# Reshaping a nanobody against a MaoC-like protein

The target, a MaoC-like domain-containing protein from Bacillaceae: MGSSIMKTEVTPVTLTKKMVEEFEAIIGPQHKLPPTFPMIFYRYIEIPWTSSTPPVLRKQYGTMTKELVVGETYRCQVVLEKERKKRDHTFYTQCLYVYDQNEEVCTNCVSVLVTNSPLQKKQ

The starting nanobody: QVQLVESGGGLVQAGGSLRLSCAASGAAANSLAMTWFRQAPGKEREFVAAVSSDGSRTTYLPSVKGRFTISRDNAKNTVYLQMSSLKPEDTAVYYCGGALFGFFRAASLPIYWGQGTQVTVSS

Modelled complex:
């Protein structure tokens, strides 16, 4: 088993009512925030890798072991876990981890990305 | 609440042109970066072109650059893909998709793409 390819810095993100409102404006009202809700946190995380064309999202899913609470600050990190090259495409597994103040995982949002060009570290 | 409907596909001879349209509805449609991607039989989904929410940035798959132009009209909530110099290799179902955050961040849940429009380029 190999190590991760790349990681962001750990970023504190405070969950605000405005973020929930922005999510619901796009998805529609939710009885309960879905496990993929923390994808909105990507807005606040600097991603130090890029590709010449945007990747296409192939699959996305999330797990939520603790509910996220408006007003709370979470520690967030994006990890590029896996790379799989296949002829003219590259597949990446990219995870957003959201930790509480006790460093316990609250959510993990998994994105499987397909690109025509490899993701490479900026600058 | 965001809904996307593609149109404008059809059968065209090699060297010909088509204009695809993506009509977006919903309160937040103008805040999304918009993407065209395509899927040919037996192939993975492939990025084609993207435009930022304000229309100021565009990105293209290298093989279509110079032949395809993406644009958007935020007053009409519509994104266009002007395709010219079409080749049989461009034959695919073309999908319009919306992303919460730019070209390099994971899109939200896949409810932001339409049913697709078929483009067939005969030799």
């Amino acid at each position: 088993m190999g190590s991760s390819i790349m990681k962001t810095e750990v970023t504190p993100v405070t969950l605000t009512k405005k973020m929930v409102e922005e999510f619901e404006a796009i998805i529609g009202p939710q009885h309960k925030l879905p496990p993929t809700f923390p994808m909105i946190f990507y807005r606040y995380i600097e991603i130090p890798w890029t590709s010449s064309t945007p990747p296409v999202l192939r699959k996305q899913y999330g797990t939520m072991t603790k509910e996220l609470v408006v007003g709370e600050t979470y520690r967030c990190q994006v990890v590029l876990e896996k790379e799989r090259k296949k002829r003219d495409h590259t597949f990446y597994t990219q995870c957003l981890y959201v930790y509480d103040q006790n460093e316990e995982v609250c959510t993990n949002c998994v994105s499987v990305l397909v690109t025509n060009s490899p993701l490479q570290k900026k600058q | 609440q965001v809904q996307l409907v593609e149109s404008g596909g059809g059968l065209v001879q090699a060297g010909g042109s088509l204009r695809l349209s993506c009509a977006a509805s919903g309160a937040a449609a103008n805040s999304l970066a918009m993407t065209w991607f395509r899927q040919a039989p037996g192939k993975e989904r492939e990025f084609v072109a993207a435009v930022s929410s304000d229309g100021s940035r565009t990105t293209y798959l290298p093989s279509v650059k110079g032949r395809f132009t993406i644009s958007r009209d935020n007053a009409k909530n519509t994104v266009y893909l002007q395709m010219s110099s079409l080749k049989p290799e461009d034959t695919a179902v073309y999908y319009c998709g919306g992303a919460l955050f730019g070209f390099f961040r994971a899109a939200s849940l896949p409810i932001y793409w339409g049913q697709g429009t078929q483009v067939t380029v005969s030799s």

The site included helical target residues A25–I27, M39, Y42 and R43, a loop at S52–P55 and a strand at V56–R58. The binder's V2, CDR1 and CDR3 gathered around target I26, while its framework covered the loop and strand. Numbering is sequential along each chain.

Every structure and binding effect described here was computed, not measured. Each mutant was built on and compared with the baseline, the best design up to that point.

## Around the I26 helix

The binder replacements A27S and L100Y together gave a predicted loss. A27, in CDR1, had no steady target contact, whereas L100, in CDR3, had rested against target I26. The mutant could not be placed reliably, leaving its new contacts unknown.

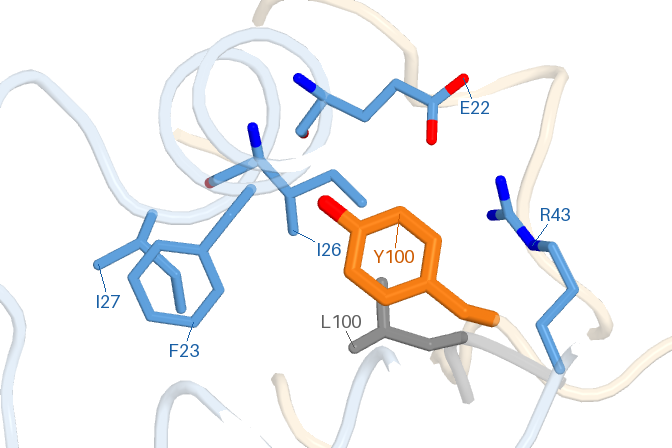
L100Y, overlaid on the baseline pose near target I26 and R43, with the old side chain gray, the new one orange and target residues blue. The close-ups each come from a single predicted structure, whose polar contacts are dashed; the description keeps to bonds found in a majority of the models.

L100Y alone was also disfavored by the calculation. Its pose was again uncertain, but tyrosine was evidently enough to cause a loss. A larger, hydroxyl-bearing ring may fit poorly where leucine met target I26.

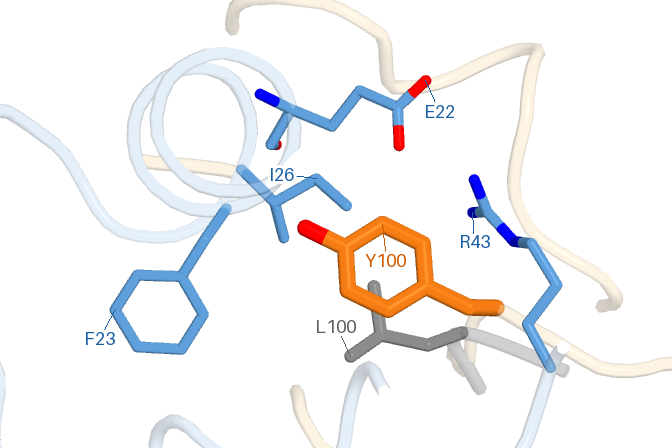
L100Y on the baseline pose, with target E22, F23, I26 and R43.

The mutant with L32P and F103S was expected to be a weaker binder. Binder L32 in CDR1 had lain against target I26, and F103 in CDR3 against target P54. Both lost hydrophobic bulk, and proline also constrains the backbone, but no dependable pose emerged to separate these effects.

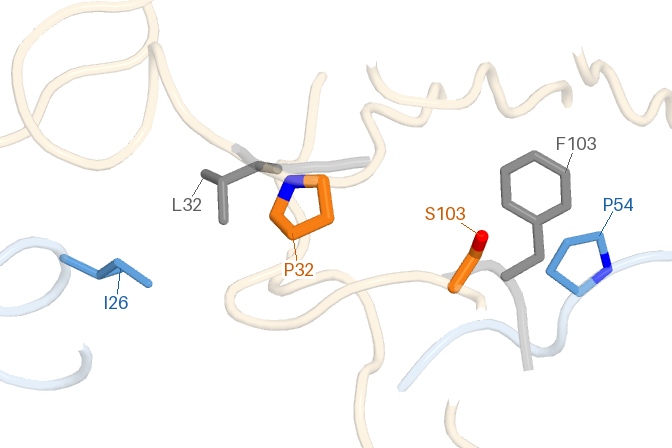
L32P and F103S on the baseline pose, with target I26 and P54.

Combining L100Y, G102N and F104L in CDR3 produced a predicted loss. Binder G102 had made no lasting contact, and F104 had only grazed target P54. The binding mode was unresolved, and L100Y could have explained the result without the other two.

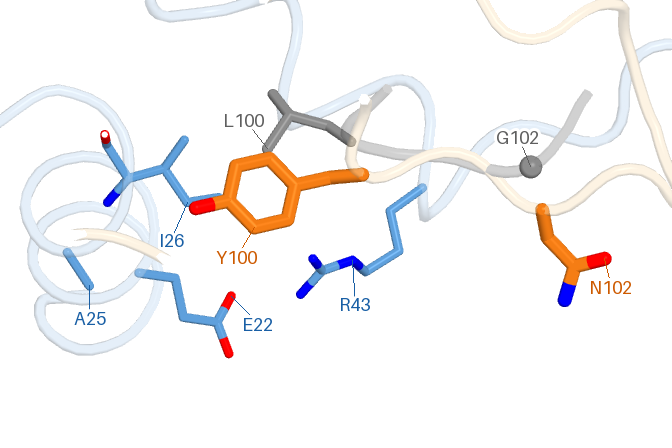
L100Y and G102N on the baseline pose, near target I26 and R43.

T59N in CDR2, with S108G and Y112L in CDR3, was favored by the calculation and became the baseline. Binder T59 had packed against target P54, while N59 only brushed S52 and P54. Position 108 exchanged faint contacts with target L57 and Q60 for one with P55. Binder L112 kept the contact with target I26 but lost tyrosine's packing and backbone hydrogen bond at I27. Meanwhile, binder L100 left target I26 and hydrogen-bonded through its backbone to R43. The gain may have reflected CDR3 resettling, with no single replacement isolated.

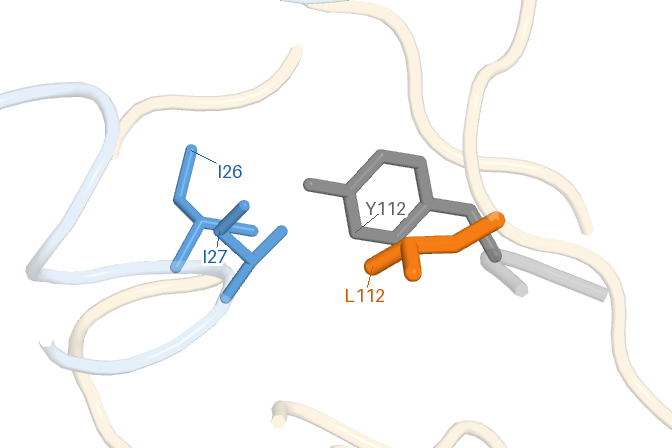
Y112L beside target I26 and I27.

## The R43 helix and the L57 strand

A large predicted loss followed F101I and P110N in CDR3. Binder F101 had leaned on target Y42 and R43, and P110 had skimmed L57. With no trustworthy pose, either the β-branched isoleucine or a polar amide near that leucine might have been responsible.

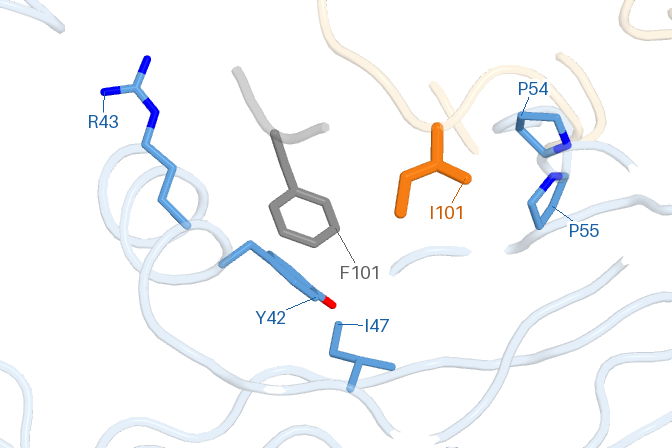
F101I on the baseline pose, near target Y42 and R43.

The mutant carrying L32N, R105L and P110L was expected to be a much weaker binder. Binder L32 had contacted target I26, R105 had lightly touched E46 and P55, and P110 had just reached L57. The new arrangement was uncertain, although asparagine is plausibly a poor partner for the hydrophobic I26.

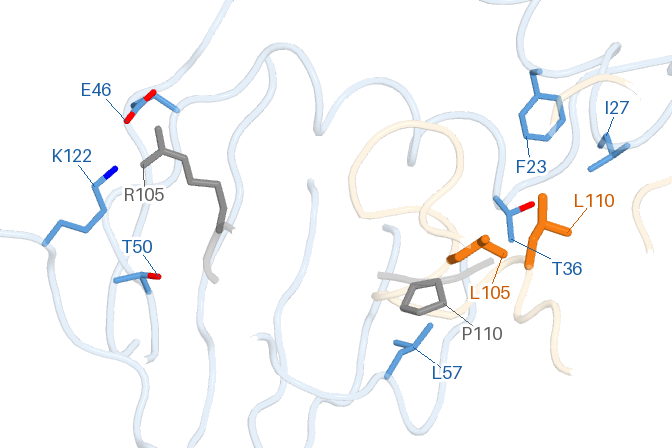
R105L and P110L on the baseline pose, with target residues including E46 and L57.

P110Y alone brought a predicted gain and joined the baseline. Tyrosine packed against target L57, which proline had hardly reached, although binder A28 lost contact with target A25. The broad ring probably covered more of the leucine's nonpolar surface.

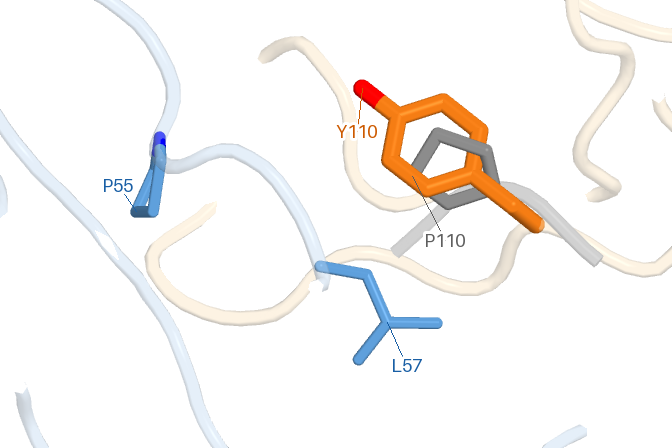
P110Y beside target P55 and L57.

L32F with Y110W was strongly disfavored by the calculation. Binder F32 still met target I26, and W110 still met L57. Binder N59 gained a hydrogen bond to the backbone of target S52, while binder E44 lost contact with target H89. These changes hardly explained so large a loss, though either bigger side chain may have caused crowding.

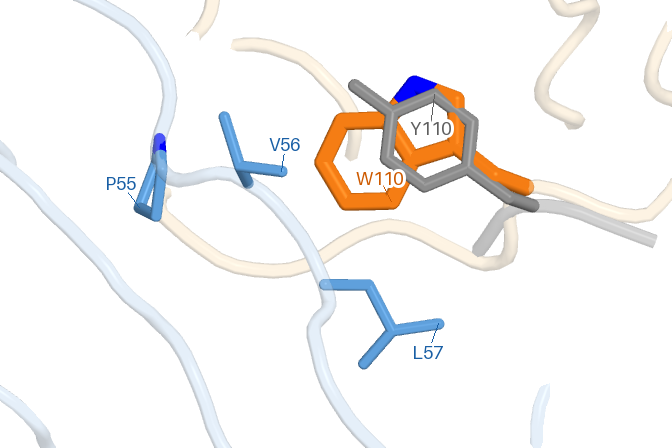
Y110W beside target P55, V56 and L57.

## Along CDR3 and the P54 loop

For L100Y, I111L and L112Y together, the predicted loss was large. In the baseline, binder L100 lay against target I40, I111 covered I26 and I27, and L112 touched that pair lightly. No reliable complex was obtained. The result fitted the earlier trouble with tyrosine at 100, but the other replacements could have contributed.

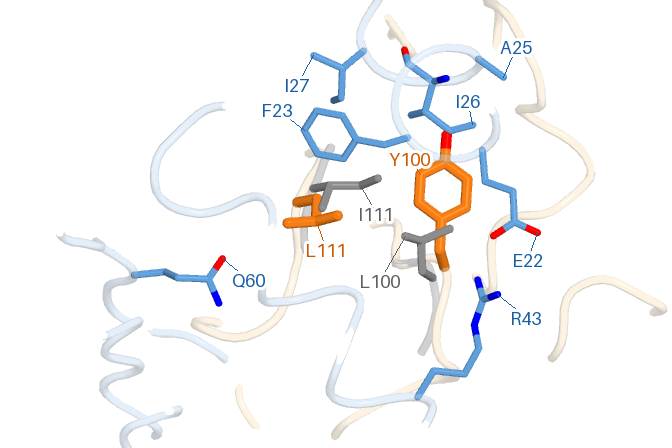
I111L and L100Y on the baseline pose, near target I26, I27 and R43.

With A99S and F103S, the mutant was expected to be a stronger binder, and both were carried forward. Neither CDR3 position held a steady target contact before or after. Elsewhere, binder E44 gained packing against target R58, and binder N59 bonded to the backbone of target S52. The benefit was presumably indirect, perhaps through loop shape. Serine's acceptance at 103 cast suspicion on L32P in the earlier pairing, although the baseline had since changed.

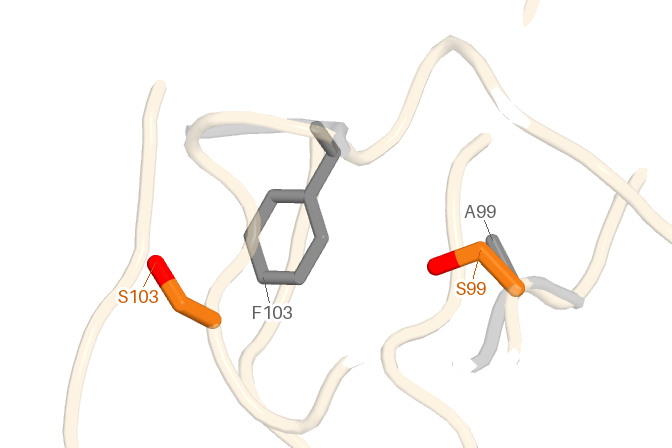
F103S and A99S, with the old binder overlaid on the new pose and no target residue close enough to draw.

F101L left predicted binding essentially unchanged and was not kept. Leucine contacted target Y42 and R43 as phenylalanine had, and binder I111 gained contact with target I27. An aromatic ring therefore seemed unnecessary for covering that tyrosine and arginine.

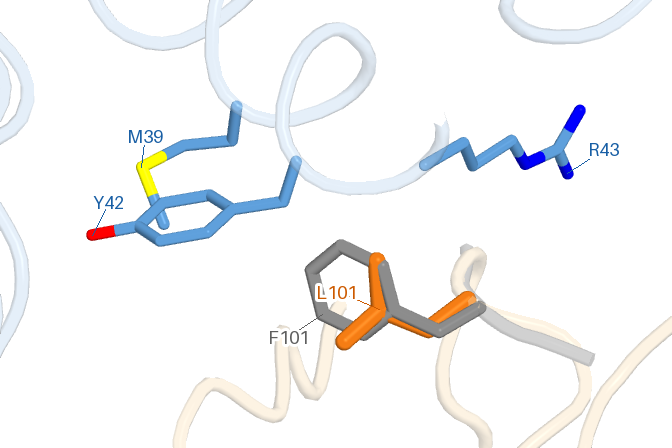
F101L beside target M39, Y42 and R43.

N59T and Y110P, which restored two starting residues, were disfavored by the calculation. Binder position 59 lost its hydrogen bond to target S52 and its packing on P54. Position 110 went from covering target V56 and L57 to grazing L57, and binder R45 lost its bond to that leucine's backbone. New contacts, including a salt bridge from binder R105 to target E46, apparently did not compensate. The result agreed with the earlier preference for Y110.

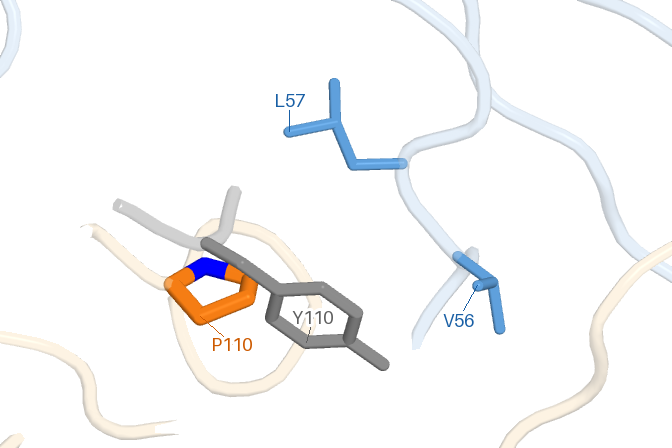
Y110P beside target V56 and L57.

F104L by itself yielded a predicted gain and entered the baseline. Phenylalanine had rested on target P54, whereas leucine made no steady contact. Binder L100 moved from target I40 to Y42, R105 hydrogen-bonded to the backbone of target R43, and I111 gained contact with target I27. Binder N59 lost its bond to target S52, and L109 left target M39. The smaller side chain may have let CDR3 settle better against the helices.

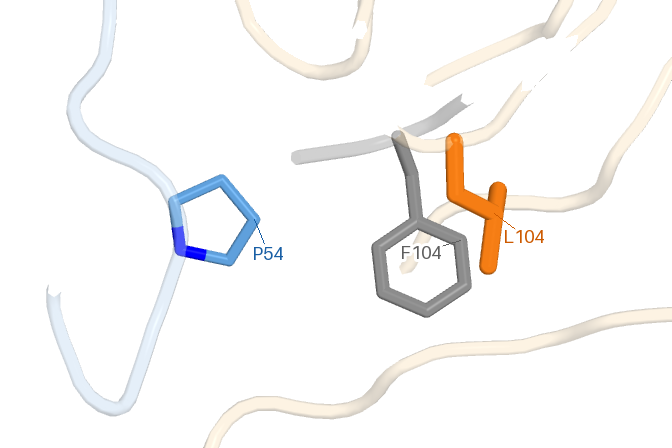
F104L near target P54.

A28T, F101S and R105D together caused a large predicted loss. The pose shifted, and binder T28 only brushed target A25 and I26, where alanine had packed on A25. Binder S101 no longer held target Y42 and R43. Binder R105's hydrogen bonds to the backbone of target R43 and I45 gave way to one from D105's backbone to target T50. Binder Q1 and E44 also lost packing. Removing hydrophobic cover and reversing a charge were both plausible causes.

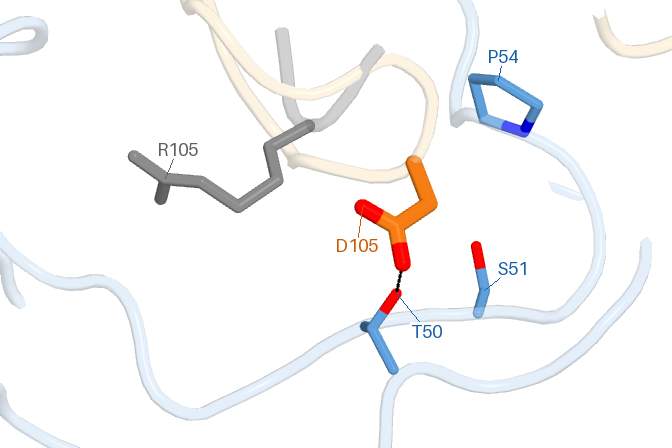
R105D near target T50, S51 and P54, with the old binder overlaid on the new pose.

## The whole interface

The best design carried T59N, A99S, F103S, F104L, S108G, P110Y and Y112L. It had a confidently modelled interface and was expected to be a much stronger binder than the starting nanobody.

Its sequence: QVQLVESGGGLVQAGGSLRLSCAASGAAANSLAMTWFRQAPGKEREFVAAVSSDGSRTNYLPSVKGRFTISRDNAKNTVYLQMSSLKPEDTAVYYCGGSLFGSLRAAGLYILWGQGTQVTVSS

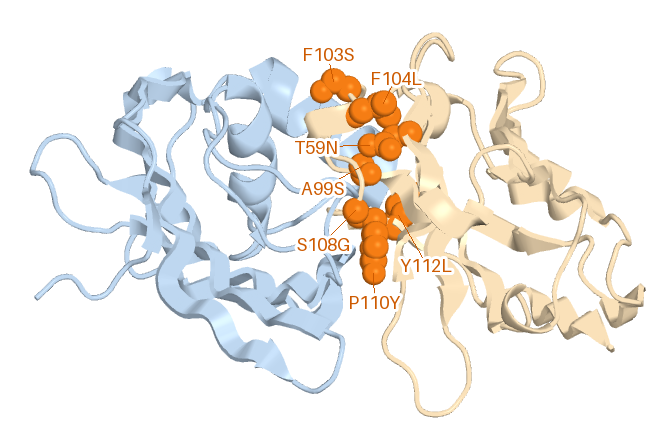
The final complex, with the target pale blue, the binder pale orange and side chains that differ from the start as orange spheres.

The predictions favored aliphatic cover for target I26 and I27, supplied by binder L32, I111 and L112, alongside a backbone hydrogen bond from V2. Around target M39, Y42 and R43, they favored leucine at binder position 100 and phenylalanine or leucine at 101, with R105 bonding to nearby target backbone.

Along the target strand, the favored design placed binder Y110 against V56 and L57, with R45, G108 and Y110 hydrogen-bonding to the L57 backbone. Binder F37 and F47 covered target V56 and the P54 loop, and E44 formed a salt bridge with target R58. Positions 103 and 104 did not need aromatic rings.

The clearest thing to avoid was tyrosine at binder position 100, followed by a return to proline at 110. Replacing L32 or R105, putting isoleucine or serine at 101, and enlarging Y110 to tryptophan also accompanied predicted losses, though only in combination with other replacements.